Biochemist: The target is UPF0102 protein ENQ61_04885, from Chloroflexota: MANTKSTKHTPNKHHTGQRGETAAAAYLQANGYTIVGMNWRCKVGEIDIIARAADGLYVFVEVRTRESIDTAFESVTPHKREKMIRAAYAYADIHPDADENWRIDVIAVVLTLDQPIIQHVQDALDW

The starting nanobody, numbered sequentially along its chain, is: EVQLVESGGGLVQPGGSLRLSCAASGRTSGIQAMGWFRQAPGQEREFVALILWELGITDYSDSAKGRFTISRDNAKNTVYLQMNSLKPEDTGVYFCAAKVNDGGVKSYWGQGTQVTVSS

Folding the sequences together gives this model.
């Protein structure tokens, strides 16, 4: 069963991550994407947001959230990219429409007192 | 289509500094990010630094942190890599890369500039 449990009673980082994921999902919806799932987990990894582009392409989104623009984002390490790829394949194994019909995007979110600031980097796997 | 032209490579002694530049030309309005990668002979190309274009947010590999600084000049569509405290293990070909949304998102790569750090 996919883990859909909302986190509560957690450190500020976890709360920050949930706020970032919500902002990223809203951004995607406003830009023509359909949200298919959030916080999808499997044995080998997890996917923060699963979306579909207007042309039907599955877009697996990694969300990186910070509370100020001055804070550097984590790099995508080989280990972290491998987990994202493994999770993508795991999803495609049980959802035939996604088989060989997906890409991985990164959305950077800076939470401000006003509106969140979004930077969307598409097709981030080869970086 | 986007073209990337690197410059600034060369031979330097350990402890020295170099500043790499990469100018993007062509259909550059959709640049999402630019960055630097390097490749030593017989090794895989590895990430060095990136900058998200719109927001100027930067990120670095562990080996680059504290010694290298990536920056950009939006008006010139140019990214820079200031490399300080260079070590022999920094030797390699440094490639500029850009992630560009131009009717679809594509990665563009420069031809590379050689950096050699040796006594």
């Amino acid at each position: 069963m996919a883990n859909t449990k909302s986190t509560k009673h957690t450190p500020n980082k976890h709360h920050t991550g949930q706020r970032g994921e919500t902002a990223a999902a809203a951004y995607l919806q406003a830009n023509g994407y359909t949200i298919v799932g959030m916080n999808w987990r499997c044995k080998v990894g997890e996917i923060d947001i699963i979306a579909r582009a207007a042309d039907g392409l599955y877009v697996f989104v990694e969300v990186r959230t910070r509370e100020s623009i001055d804070t550097a984002f984590e790099s995508v390490t080989p280990h972290k990219r491998e987990k994202m790829i493994r999770a993508a394949y795991a999803y495609a194994d049980i959802h035939p429409d996604a088989d060989e019909n997906w890409r991985i995007d990164v959305i950077a979110v800076v939470l401000t007192l006003d509106q969140p600031i979004i930077q969307h980097v598409q097709d981030a796997l080869d970086w | 289509e986007v073209q990337l032209v690197e410059s600034g490579g060369g031979l330097v002694q350990p402890g020295g500094s170099l500043r790499l530049s990469c100018a993007a030309s062509g259909r550059t309005s959709g640049i999402q990010a630019m960055g630097w990668f390097r490749q030593a002979p017989g090794q895989e190309r590895e990430f060095v630094a990136l900058i998200l274009w719109e927001l100027g947010i930067t990120d670095y590999s562990d080996s680059a942190k504290g010694r290298f600084t990536i920056s950009r000049d939006n008006a010139k569509n140019t990214v820079y890599l200031q490399m300080n405290s260079l070590k022999p293990e920094d030797t390699g070909v440094y490639f500029c890369a850009a992630k560009v949304n131009d009717g679809g998102v594509k990665s563009y790569w420069g031809q590379g500039t050689q950096v050699t750090v040796s006594s």

Structural biologist: All the structures and shifts in binding here are computed, and none is confirmed by measurement.

Biochemist: With the starting nanobody as the reference, what does Q32E in CDR1 do?

Structural biologist: Predicted affinity stays about level. Like the glutamine, Glu32 hydrogen-bonds to the backbone of the target's Gln122, and its own backbone adds a bond to the target's Gln119. Elsewhere the binder's Lys99 gains a backbone bond to the target's Asp126 but loses its salt bridge there. The gains and losses may cancel, and the reference keeps Gln32.

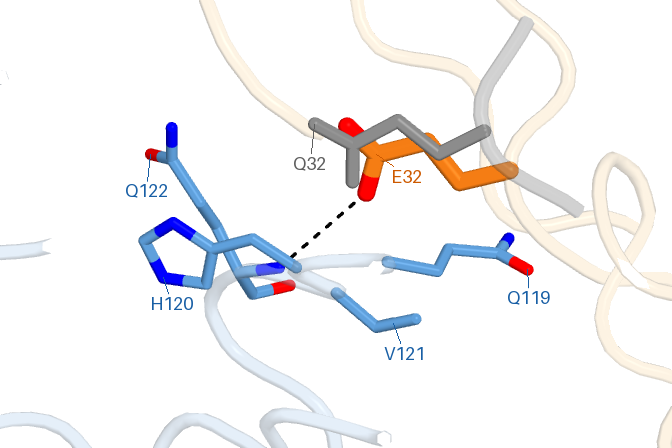
Q32E beside target residues Gln119 to Gln122, with the old side chain gray, the new one orange and the target blue. In every panel, a dashed line is a polar contact in that particular model; the description keeps to bonds found in a majority of the models.

Biochemist: What about L52Q, in CDR2?

Structural biologist: It is a poorer predicted binder. Leu52 rests against the target's Gln119, while the glutamine variant cannot be placed reliably on the target. A polar amide may be a weak substitute for that nonpolar surface. Leu52 stays.

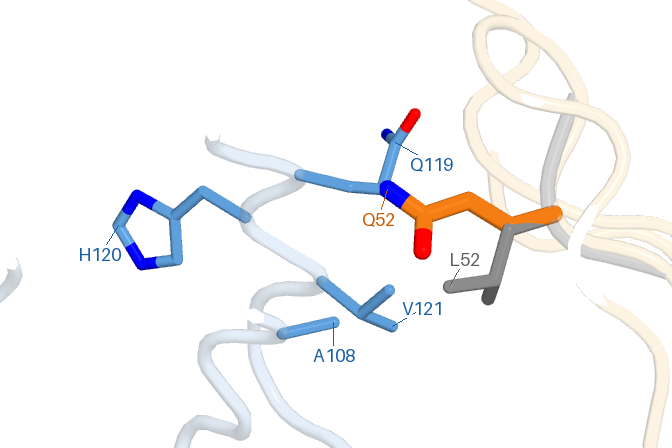
L52Q, laid onto the earlier design's pose, near the target's Ala108, Gln119, His120 and Val121.

Biochemist: And E54S, in the same loop?

Structural biologist: That is predicted to be harmless, though no real help. Glu54 bonds to the target's Gln119 through its backbone, and serine keeps that bond while adding another to the same residue. The main chain seems to matter more than the side chain here. The reference is unchanged.

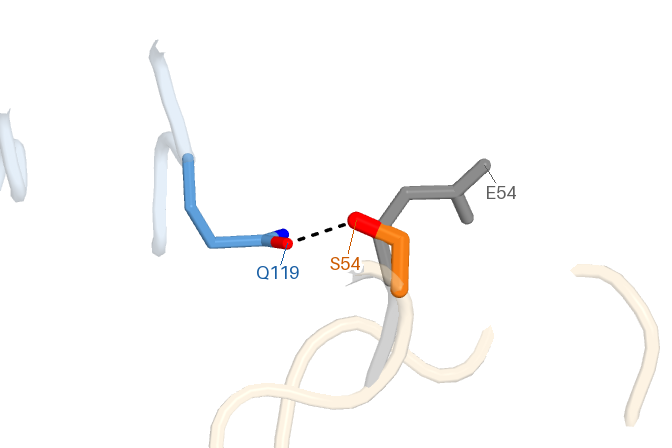
E54S next to the target's Gln119.

Biochemist: How does A97L in CDR3 fare?

Structural biologist: Predicted affinity falls. Ala97 lies against the target's C-terminal Trp127. Leucine might crowd the indole ring, but this complex is too uncertain to show that. Alanine is retained.

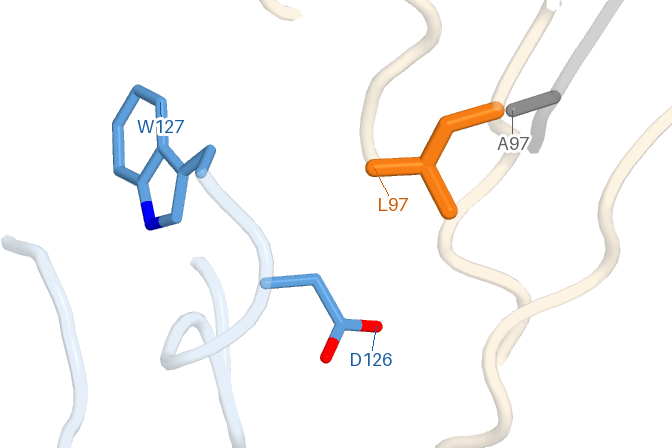
A97L with the target's Asp126 and Trp127.

Biochemist: What happens with I57F in CDR2?

Structural biologist: Predicted affinity rises. Ile57 touches the target's Phe73, whereas Phe57, in a shifted pose, lies against the target's Arg64, Arg66 and Ala108. An aromatic ring can cover nonpolar surface and interact favorably with arginines, which probably outweighs the lost packing of the binder's Asp59 on the target's Ser75. This variant becomes the reference.

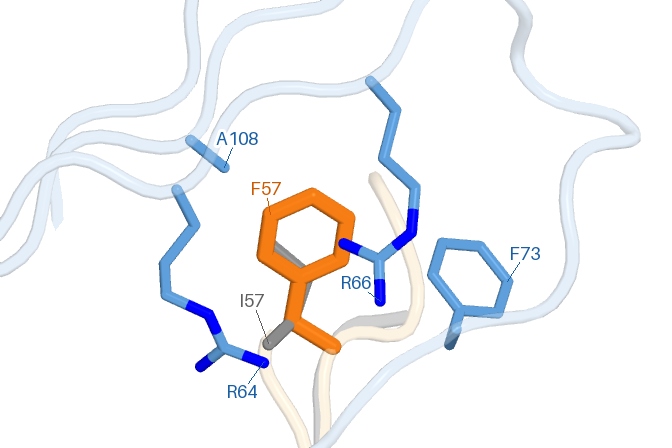
I57F, with the old binder laid onto the new pose, among the target's Arg64, Arg66, Phe73 and Ala108.

Biochemist: Suppose that ring becomes histidine, F57H?

Structural biologist: Predicted affinity is far lower. No dependable arrangement of the complex replaces the one with Phe57 against the target's arginines and Ala108. Histidine is smaller and more polar, so I infer that this patch favors a large hydrophobic ring. Phe57 remains.

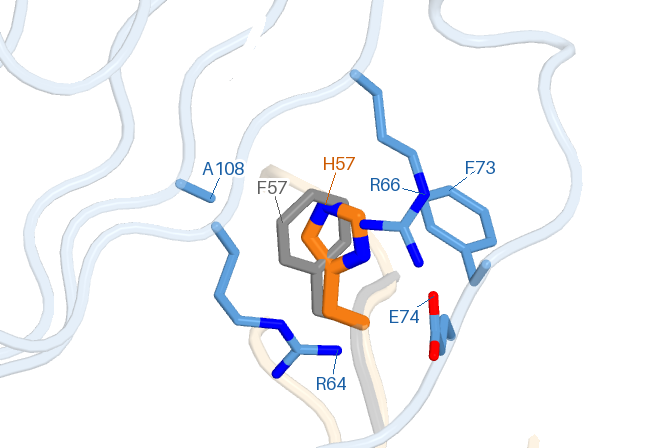
F57H, laid onto the earlier design's pose, near the target's Arg64, Arg66, Phe73, Glu74 and Ala108.

Biochemist: What comes of M34L/L55W, in CDR1 and CDR2 respectively?

Structural biologist: Together they are predicted to be harmful. Residue 34 only grazes the target's Trp127 as either methionine or leucine. Trp55 keeps the leucine's contacts with the target's Ile117 and Gln119 but loses Ala108, while the binder's Tyr60 gains a backbone bond to the target's Ser75. Tryptophan may fit less snugly, but neither change appears alone, so their effects cannot be separated. Neither is kept.

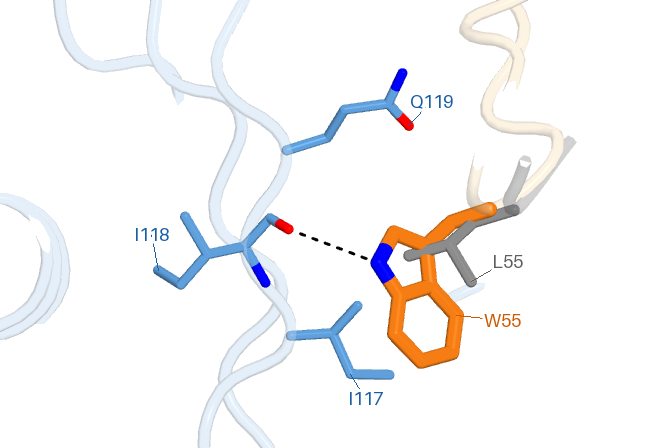
L55W, with the old binder laid onto the new pose, beside the target's Ile117, Ile118 and Gln119.

Biochemist: And K99I in CDR3?

Structural biologist: That makes a much poorer predicted binder. Lys99 hydrogen-bonds to the backbone of the target's Asp123 and lies along that residue and Trp127. With isoleucine, the docking becomes uncertain. Lysine offers a long nonpolar stem and a charged tip, which plausibly suit this acidic, aromatic tail better than a short branched side chain. The reference keeps Lys99.

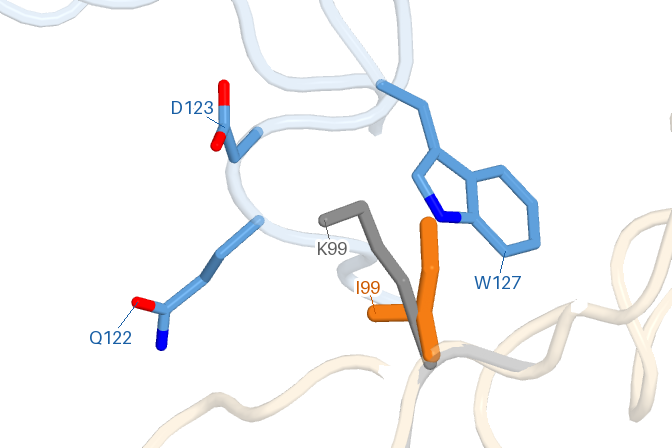
K99I, laid onto the earlier design's pose, near the target's Gln122, Asp123 and Trp127.

Biochemist: What does T58F in CDR2 do?

Structural biologist: Predicted affinity is higher. Thr58 only brushes the target, whereas Phe58 makes a backbone hydrogen bond to the target's Arg64 and settles against Phe73, Glu74 and Ser75. The binder's Asp59 gains a bond to the backbone of the target's Val76, although the binder's Leu50 slips off the target's Trp127. The benefit could come from the ring or from a better seated loop. T58F joins I57F in the reference.

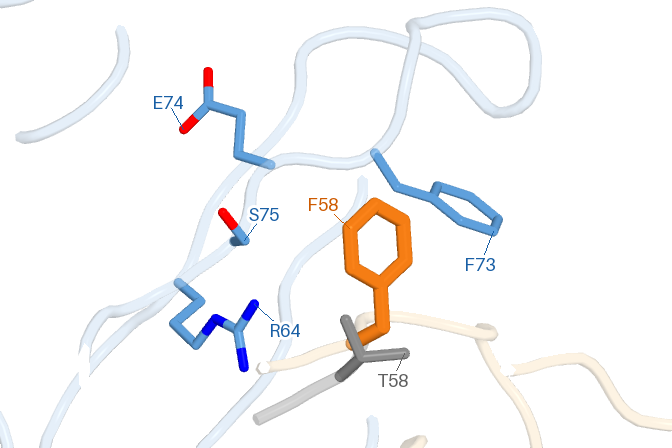
T58F with the target's Arg64, Phe73, Glu74 and Ser75.

Biochemist: How about L50Y, at the start of CDR2?

Structural biologist: It gives a better predicted binder. Leu50 has no consistent contact in the reference, while tyrosine reaches the target's Leu125 and Trp127. Covering those hydrophobic side chains probably repays the loss of hydrogen bonds from the binder's Gln32 and Asp59 to the target's backbone. Tyr50 is carried forward.

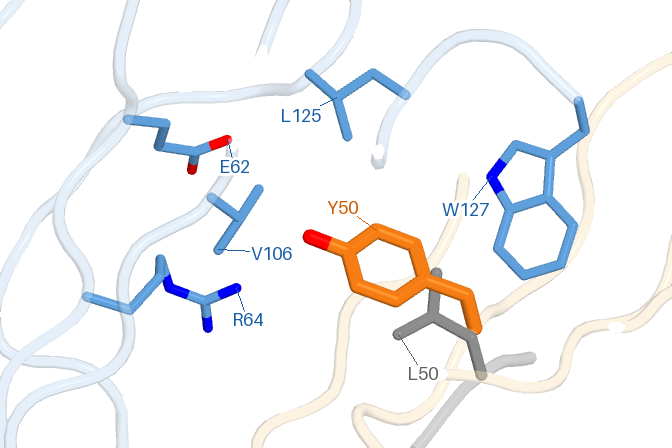
L50Y among the target's Glu62, Arg64, Val106, Leu125 and Trp127.

Biochemist: What is the effect of E54D?

Structural biologist: Predicted affinity hardly moves. Aspartate keeps both the backbone bond and the packing that glutamate has with the target's Gln119. As with serine, that suggests a tolerant position. The reference still has Glu54.

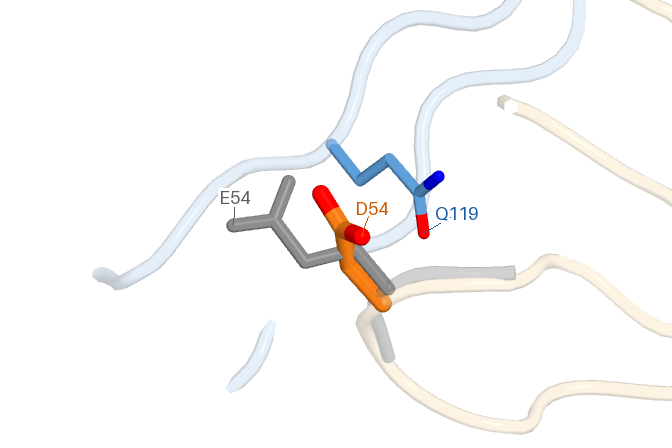
E54D beside the target's Gln119.

Biochemist: And Y50R?

Structural biologist: Predicted affinity falls sharply. Arg50 still touches the target's Trp127 and bonds to its backbone, but it loses Leu125 and brings positive charge near the target's Arg64 and Arg81. The binder's Ser107 and Trp109 also lose contact with that tryptophan. Repulsion and weakened packing are the likely causes, and Tyr50 stays.

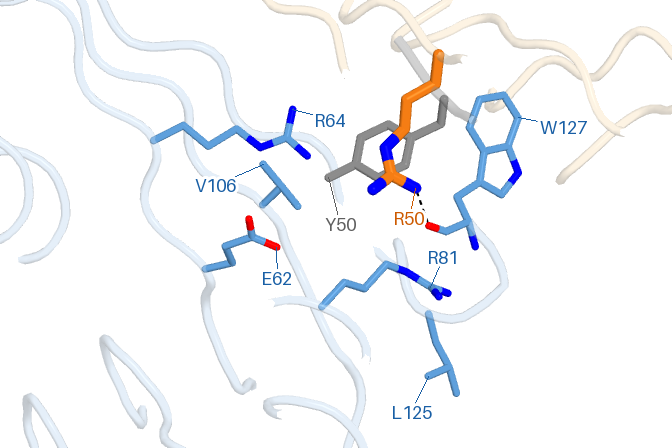
Y50R with the target's Glu62, Arg64, Arg81, Val106, Leu125 and Trp127.

Biochemist: What does A97L do in the present reference?

Structural biologist: Predicted affinity is lower here too. Leu97 contacts the target's Trp127, as alanine does, but the binder's Lys99 loses its packing on the target's Ala124 and its bond to the Asp126 backbone. The extra bulk may disturb the fit of the target's tail, which a new contact between the binder's Phe57 and the target's Ser75 apparently cannot offset. Ala97 is kept.

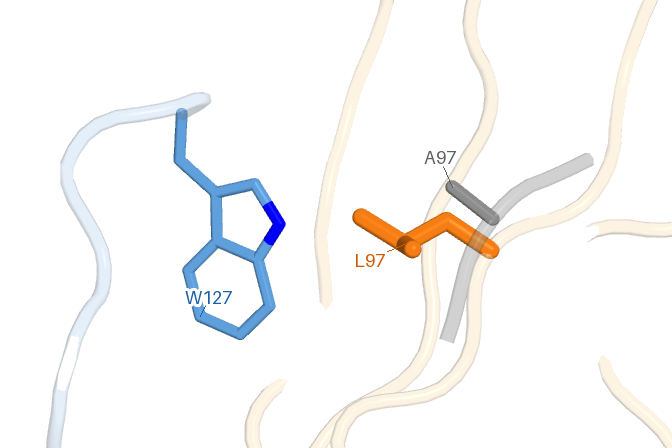
A97L against the target's Trp127.

Biochemist: What about E54D/F58D, both in CDR2?

Structural biologist: The pair is predicted to be helpful. Asp54 keeps the contacts with the target's Gln119, Asp58 keeps the backbone bond to the target's Arg64, and the binder's Leu55 gains packing on the target's Val110. E54D alone makes little difference to this reference, which points to F58D, though the two might cooperate. A negative charge may suit the target's nearby arginines, but no salt bridge from Asp58 appears, so the contacts leave the gain largely unexplained. Both changes enter the reference.

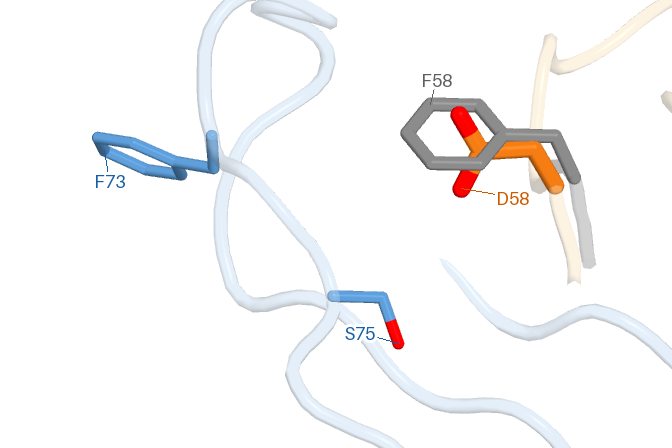
F58D near the target's Phe73 and Ser75.

Biochemist: And Y50K?

Structural biologist: It is predicted to be very harmful. Like arginine, Lys50 touches the target's Trp127 and bonds to its backbone, but gives up Leu125 and sits near the positively charged Arg81. The binder's framework residues Phe37 and Phe47 lose their contacts with the target's Trp127 and Arg81, respectively. Again, positive charge seems a poor exchange for the ring, and the reference keeps Tyr50.

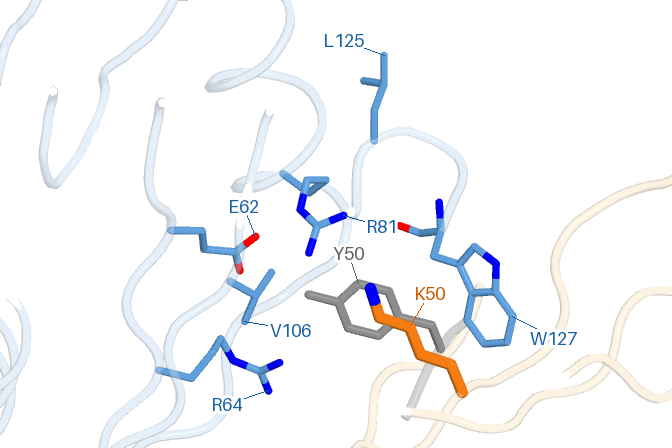
Y50K among the target's Glu62, Arg64, Arg81, Val106, Leu125 and Trp127.

Biochemist: Which design comes out best overall?

Structural biologist: The one carrying L50Y/E54D/I57F/T58D, a far better predicted binder than the start, with a confidently modelled interface: EVQLVESGGGLVQPGGSLRLSCAASGRTSGIQAMGWFRQAPGQEREFVAYILWDLGFDDYSDSAKGRFTISRDNAKNTVYLQMNSLKPEDTGVYFCAAKVNDGGVKSYWGQGTQVTVSS

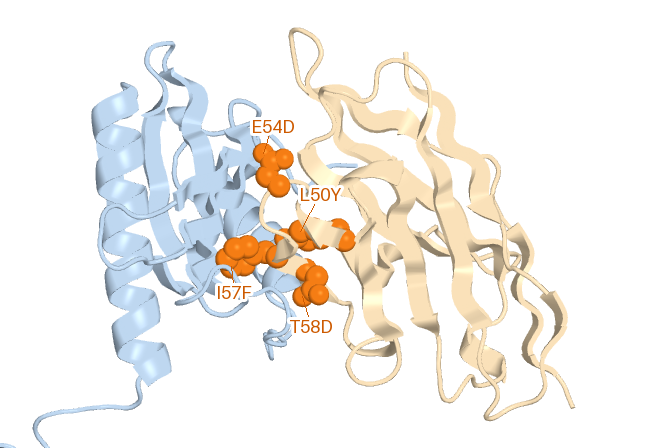
The whole final complex, with the target pale blue, the binder pale orange and the side chains that differ from the start as orange spheres.

Biochemist: So what does this target want from a binder?

Structural biologist: The predictions favor a close fit around the target's Trp127, supplied by the binder's Ala33, Phe37, Tyr50, Ala97, Lys99, Ser107 and Trp109. They favor tyrosine at 50, which also reaches the target's Leu125, a small side chain at 97, and lysine at 99 to pair with the target's Asp123 and bond to the tail's backbone.

Along the target's strands, they favor hydrophobic side chains in CDR2: Leu52 against Val121, Leu55 against Ala108, Val110 and Ile117 to Gln119, and Phe57 across Arg64 and Arg66. Binder positions 54 and 58 bond through their backbones to the target's Gln119 and Arg64. The former tolerates glutamate, serine or aspartate, and the latter does best with aspartate, seen only alongside Asp54.

The predictions argue against positive charge at binder position 50, leucine at 97, isoleucine at 99, glutamine at 52, histidine at 57 and the M34L/L55W combination.